The target is the zinc finger DksA/TraR C4-type domain-containing protein from the Parcubacteria group.

Target sequence: MKKETAQQLKKQLEEKKGKIEKELETIAQKDPKFKGDYDTRYPDFGTHQSPDESALEVSAYESTLSIEYALEIRLQEINTALEKIKKGNYGKCEKCGKPIDEKRLMAMPEAKTCAKCQKIK

Starting binder sequence: ESKAEKEFKKEIKKLIKKIEKLAKKYGVSSKIVNQYIQALRLAAENYDEKDMDDVIFYLKIAAEKSGKNAKKFYNDLQDDLEEAAFDQIKNQ

A model of the two together, with the target as the first chain:
Amino acid sequence: MKKETAQQLKKQLEEKKGKIEKELETIAQKDPKFKGDYDTRYPDFGTHQSPDESALEVSAYESTLSIEYALEIRLQEINTALEKIKKGNYGKCEKCGKPIDEKRLMAMPEAKTCAKCQKIK
Amino acid sequence: ESKAEKEFKKEIKKLIKKIEKLAKKYGVSSKIVNQYIQALRLAAENYDEKDMDDVIFYLKIAAEKSGKNAKKFYNDLQDDLEEAAFDQIKNQ
């Protein structure tokens, strides 16, 4: 990976980190009665069970996802990516060891795996 | 609105058509399909405020917590979603 590309991706990660930290701070300050008011940029994963999905699938989909939870996970992934840049091993797939495509890293600089290894099982 | 924003909206419309086709292929519920479509429309309507990478990350987490049909649905859309995010970043 070129030094200029790594520095650009580092700046993207730092900018996104700041945005997420500010957003988490705002959420923590909100009254508990607003806990269920999600940011409109995220889909609403309601409780309706679909005939084309199992009850277990729908329940898992609904029971664990919140905006705060997703933001905290993403922040952890961003911090891990920044550490990899510092150590000089950024941009390698954690599963197969191959370089992660630059287009993928531009879209999601915290990516840990290549597109093939990322496929959800 | 800028030329970049107009092109992004065209890309999102094409992606929505693909989502509708894939939903039939995998038998994904209309509720999940509409949530994908609403998220993409919000990103298109709020080009400067709604980052496509945030949308992708949220949909990924939702798919990881879902059943196999929703997982396959996300997996087949992943490259197109990341392309849209790349195109948004590249043109801002």

All structures and binding outcomes described here are computed predictions, and none comes from an experiment.

## Round 1: position 74

The change is Y to R at position 74, in the binder's fourth helix, where the tyrosine rests against target I120. The result is a large predicted loss, and the starting design remains the incumbent. The variant cannot be placed reliably on the target, so its contacts are unknown. A flexible, charged arginine is probably a poor substitute for an aromatic ring against a hydrophobic isoleucine.

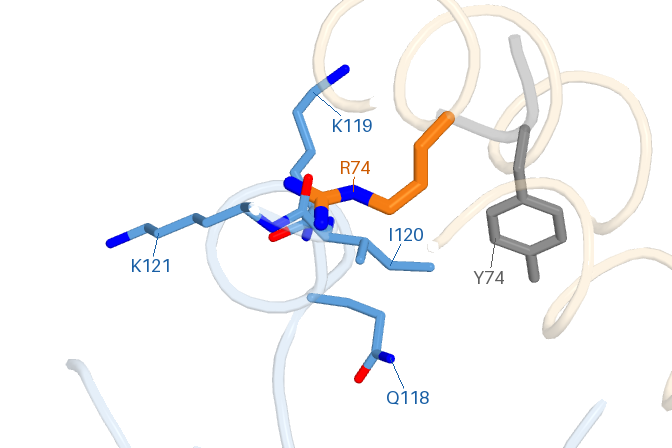
Y (gray) to R (orange) at position 74, overlaid on the incumbent's pose, with target Q118, K119, I120 and K121 in blue. In every panel, a dashed line is a polar contact in that particular model; a bond that most other predictions lack is treated as absent in the text.

## Round 2: position 68

Also in the fourth helix, K to S at position 68 replaces a lysine that has no consistent partner on the target. Computed binding is essentially unchanged, and the change is not kept. The serine finds no partner either, which suggests that this position contributes little. Binder N75 picks up a backbone hydrogen bond with target K119, without apparent benefit.

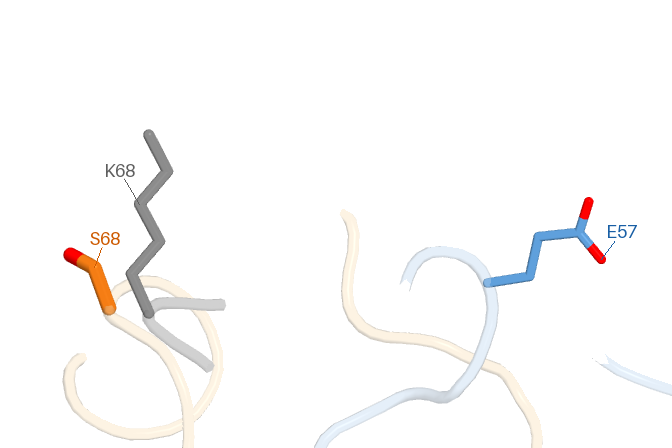
K to S at position 68, shown with target E57.

## Round 3: position 53

Binder D53, in the third helix, forms salt bridges with target K16 and R74. The change, D to G at position 53, is computed to be favorable, and the variant becomes the incumbent.

The glycine only grazes target R74 and M108, but the binder shifts. In the preceding loop, binder K50 now pairs with target E23, and binder D51 with target R74. Binder D54 loses its bridge to target K16 and approaches the like-charged E23, while the second helix gives up some packing against target P43 and F45. Removing the side chain may let the binder settle where its loop charges are better matched.

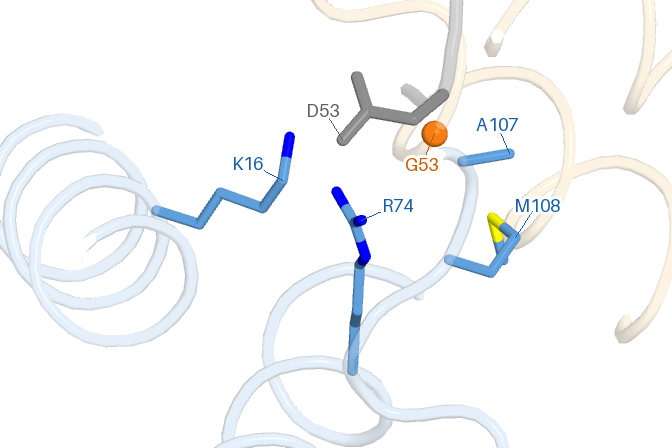
D to G at position 53, with target K16, R74, A107 and M108.

## Round 4: position 57

F to V at position 57 replaces a third-helix ring that lies across target I73, R74, E77, M108 and E110. Computed binding goes up, and V57 is carried forward. The valine sits against target A70 and R74, and binder D54 regains its salt bridge with target K16. A compact side chain probably fits more easily against this target helix, even though the ring reaches more of the surface.

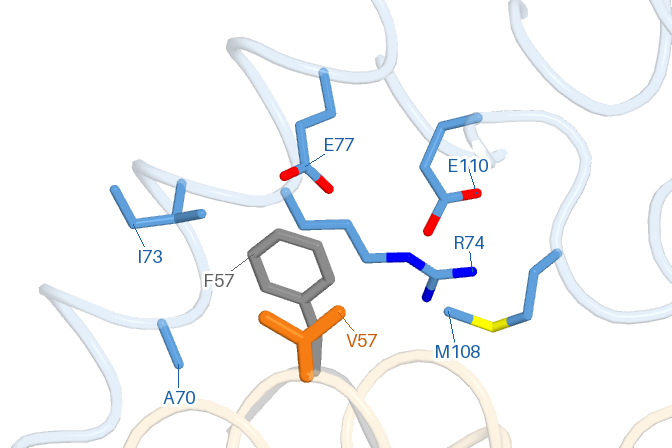
F to V at position 57, among target A70, I73, R74, E77, M108 and E110.

## Round 5: position 82

In the fourth helix, binder E82 lies along target R104 and forms a salt bridge with it. E to R at position 82 is predicted to destabilize the complex severely, so the incumbent keeps its glutamate. No dependable bound structure emerges. The likely cause is the charge reversal, which would remove the bridge and set one arginine against another.

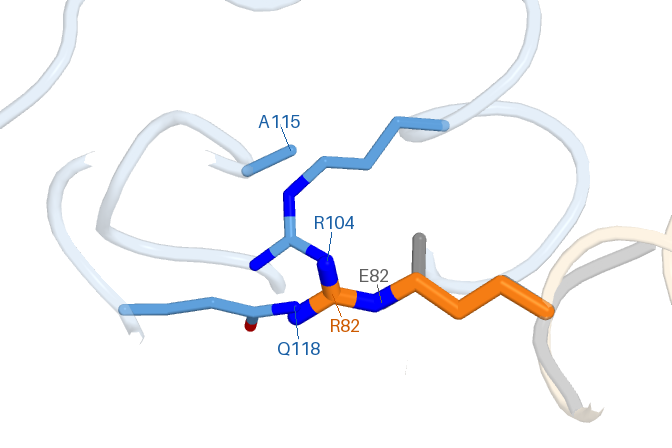
E to R at position 82, overlaid on the incumbent's pose, with target R104, A115 and Q118.

## Round 6: position 54

The change is D to P at position 54, early in the third helix. This aspartate bridges to target K16 and R74, although it also lies near the negative E23. Computed binding drops sharply, and the change is discarded. The variant's placement is too uncertain to show contacts. Proline removes the charge and lacks the backbone amide hydrogen, so lost salt bridges, a distorted helix or both could be responsible.

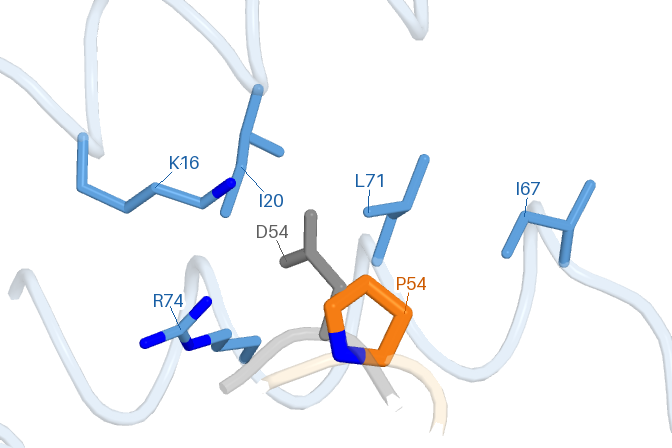
D to P at position 54, overlaid on the incumbent's pose, with target K16, I20, I67, L71 and R74.

## Round 7: position 31

Binder K31, in the second helix, just brushes target V58 and E62. With K to N at position 31, predicted binding stays about level and the incumbent stands. The asparagine makes no lasting contact, so the lysine's slight approach to the acidic E62 seems to be worth little.

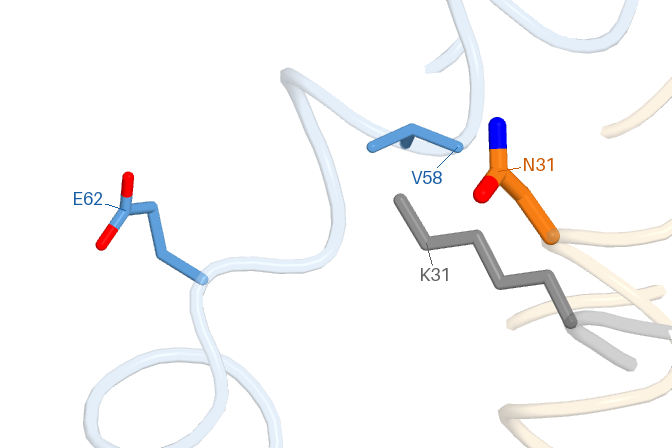
K to N at position 31, with target V58 and E62.

## Round 8: position 51

D to Q at position 51 alters the loop before the third helix, where the aspartate leans on target K16 and forms salt bridges with both K16 and R74. The change is computed to be strongly unfavorable and is dropped. No trustworthy pose is found. Glutamine is both neutral and longer, and either difference might disrupt the pairing with these basic residues.

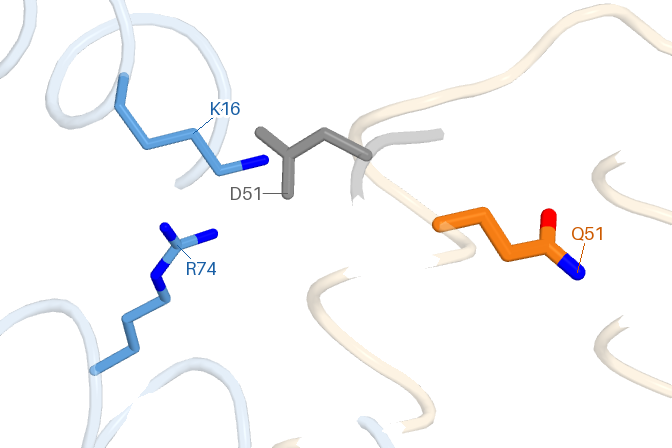
D to Q at position 51, overlaid on the incumbent's pose, with target K16 and R74.

## Round 9: position 51 again

D to E at position 51 keeps the negative charge that pairs with target K16 and R74 and lengthens the side chain by one methylene. The predicted loss is again large, and D51 stays. This variant also lacks a reliable bound arrangement. Charge alone is evidently insufficient, and the two substitutions together suggest that the site needs a carboxylate at aspartate's shorter reach, or that aspartate helps to shape the loop.

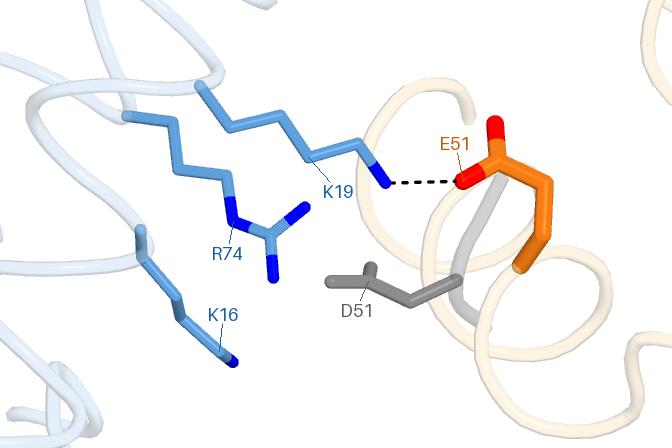
D to E at position 51, with target K16, K19 and R74.

## Round 10: position 53 again

G to A at position 53 adds a methyl group where the third helix lightly touches target R74 and M108. Computed binding goes down steeply, and the incumbent retains glycine. The variant has no well-defined position on the target. Alanine usually suits a helix better than glycine, so crowding at the interface is a plausible cause. The starting design accommodates the larger aspartate here, but it does so in a different pose.

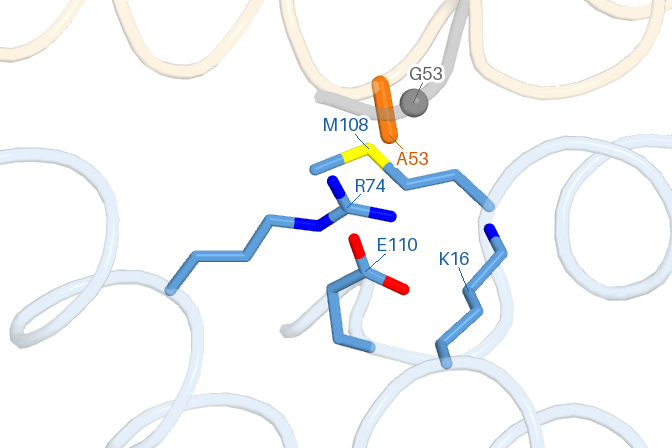
G to A at position 53, with target K16, R74, M108 and E110.

## Round 11: positions 50 and 53

This round combines K to I at position 50 with G to D at position 53. The loop lysine forms a salt bridge with target E23, and the glycine skims target R74 and M108. The pair is predicted to destabilize the complex greatly, and neither change is kept.

The binder moves, with I50 against target E23 and I27, and D53 again bridging to target K16 and R74. Binder D51 loses target R74 and gains a bridge to K19 and a backbone hydrogen bond with E23. Binder E49 meets target T26, while binder I56 and V57 come away from target M108 and A70, respectively. D53 may displace D51 from its arginine partner, which would agree with round 3, but the two changes are not separated here.

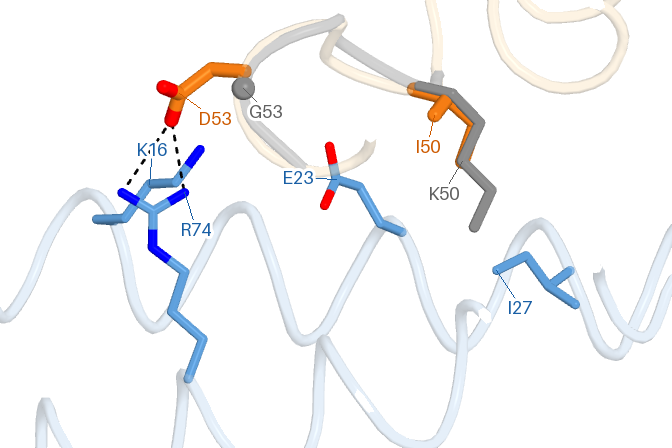
K to I at position 50 and G to D at position 53, in the variant's pose, with target K16, E23, I27 and R74.

## Round 12: positions 60 and 65

The changes are K to R at position 60 and K to R at position 65, both in the third helix. Binder K60 makes only glancing contact with target Q118 and I120, while binder K65 rests on target F45. Together they are predicted to stabilize the complex, and both pass into the incumbent.

R60 forms a salt bridge with target E77, and R65 lies against target Y69. Elsewhere, binder E82 gains contact with target M108, and binder D54 loses its bridge to target K16. Arginine's long reach and flat guanidinium group suit both carboxylates and aromatic rings, which may explain the gain, though neither change can be credited alone.

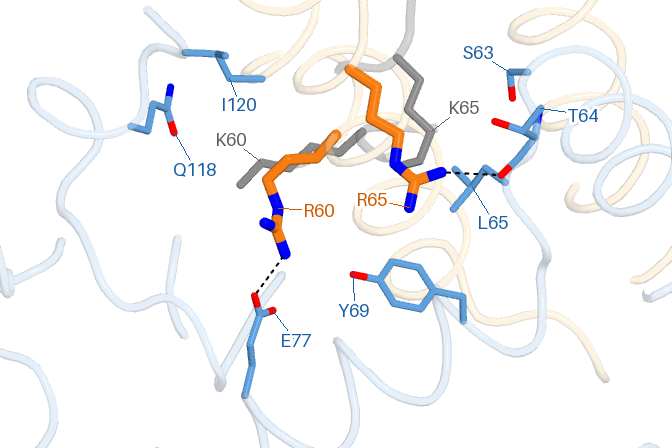
K to R at positions 60 and 65, with target residues including Y69, E77, Q118 and I120.

## Round 13: position 86

Toward the end of the fourth helix, binder F86 sits against target K103 and M106. F to Y at position 86 is computed to be roughly neutral, and the incumbent keeps phenylalanine. Tyrosine touches the same residues, suggesting that the ring provides the contact and the hydroxyl adds little.

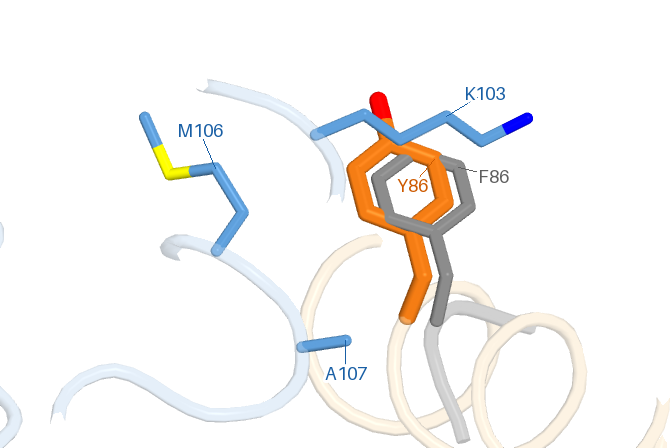
F to Y at position 86, with target K103, M106 and A107.

## Round 14: position 57 again

V to M at position 57 puts a longer, flexible side chain in the third helix, where the incumbent's valine contacts target R74. The outcome is a predicted loss, so valine stays. Methionine reaches target A70 and I73 as well as R74, and the binder shifts. As with phenylalanine, wider contact brings no advantage, perhaps because extra bulk keeps the binder and target helices from seating well.

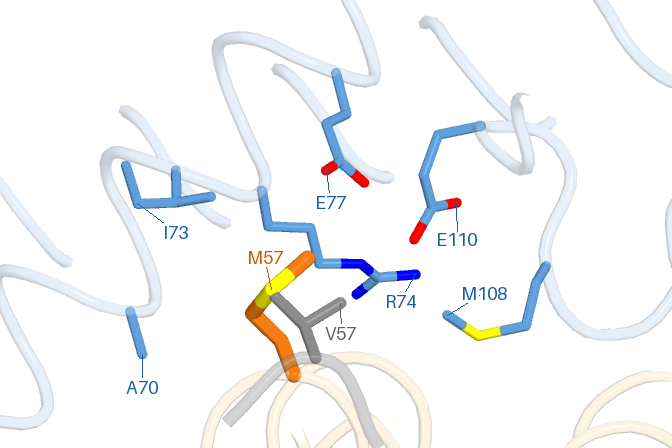
V to M at position 57, among target A70, I73, R74, E77, M108 and E110.

## Round 15: position 50 again

K to V at position 50 replaces the loop lysine that pairs with target E23. Computed binding hardly moves, and the incumbent is unchanged. In a shifted pose, the valine meets target F45, binder L42 contacts target D44 and F45, and binder N46 contacts target T47. Binder D54 also moves clear of target E23. The new packing and reduced repulsion may offset the lost bridge. This tolerance hints that D53 is the larger problem in round 11, although that variant carries isoleucine at position 50.

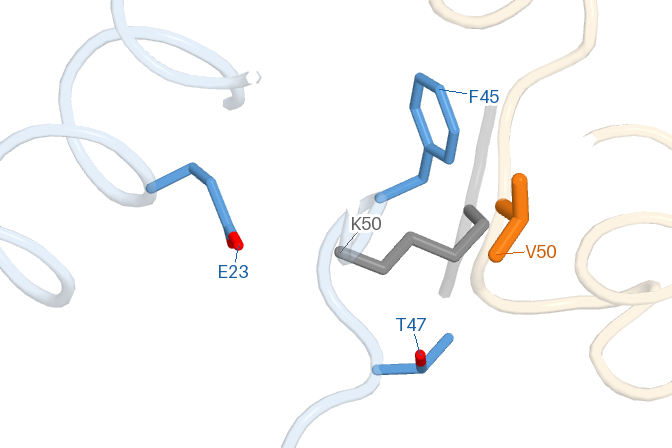
K to V at position 50, with target E23, F45 and T47.

## Round 16: positions 38 and 65

Q to F at position 38 comes together with R to L at position 65. Binder Q38, in the second helix, scarcely reaches target S59, and binder R65 rests on target Y69. There is no clear predicted gain or loss, and neither change is adopted.

The binder repositions, placing F38 on target S63 and its new L65 on target F45. Binder L42 meets target I67, and binder D51 and D54 gain contacts with target K16. D54 moves away from target E23 and L71, and binder E82 leaves target M108. These exchanges may cancel out. Arginine at position 65 appears replaceable, at least alongside F38.

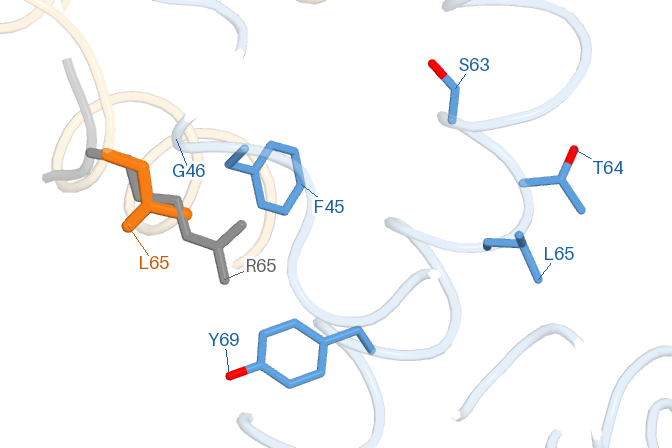
R to L at position 65, with target F45, G46, S63, T64, L65 and Y69.

## Round 17: position 38 again

Q to R at position 38 adds a positive charge where the glutamine makes marginal contact with target S59. Predicted binding is much the same, and Q38 remains. Although the pose shifts, the arginine finds no steady partner. The position probably lies too near the edge of the interface to matter much.

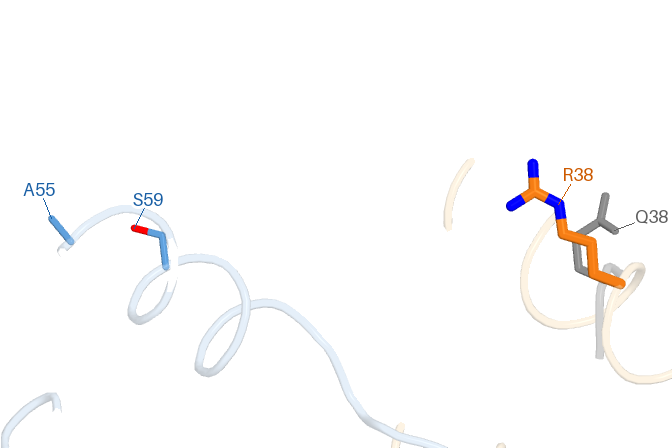
Q to R at position 38, with target A55 and S59.

## Round 18: position 42

L to V at position 42 shortens a second-helix side chain that has no persistent target contact in the incumbent. The change is computed to make little difference and is not kept. Valine also stays clear of the target, the likely reason that it has so little effect.

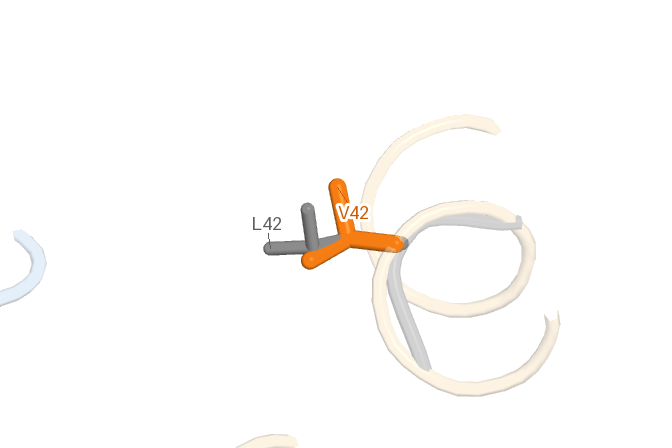
L to V at position 42, with no target residue near enough to be drawn.

## The best design and what the target favors

The best design is the incumbent from round 12, a large predicted gain over the start. It carries D to G at position 53, F to V at position 57, and K to R at positions 60 and 65.

Final binder sequence: ESKAEKEFKKEIKKLIKKIEKLAKKYGVSSKIVNQYIQALRLAAENYDEKDMGDVIVYLRIAAERSGKNAKKFYNDLQDDLEEAAFDQIKNQ

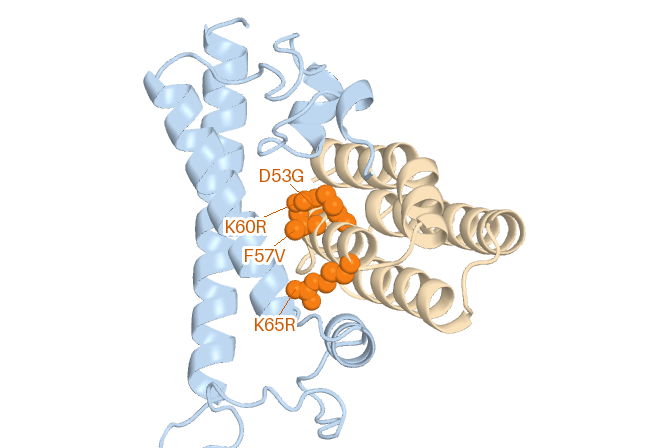
The whole final complex, with the target in pale blue, the binder in pale orange and the side chains that differ from the start as orange spheres.

The predictions favor an interface carried by the binder's third and fourth helices and the loop before the third. The target's basic residues call for acidic partners: binder D51 for K16 and R74, binder D54 for R74, and binder E82 for R104. Beside target R74, small side chains are preferred, with glycine at position 53 and valine at 57. Arginines at 60 and 65, facing target E77 and Y69, are favored as a pair, though R65 may be dispensable.

Aromatic rings suit position 74, against target I120, and position 86, where phenylalanine and tyrosine serve about equally against target K103 and M106. Binder Y58 and I61 cover the hydrophobic patch around target L65 and A70, I56 meets target M108, and N75 hydrogen bonds to the backbone of target I120. These contacts look worth preserving, but no round tests them directly. Binder positions 31, 38, 42 and 68 tolerate the changes tried, and position 50 accepts valine.

The predictions argue against glutamine or glutamate at position 51, alanine or aspartate at 53, proline at 54, bulky side chains at 57, and arginine at 74 or 82.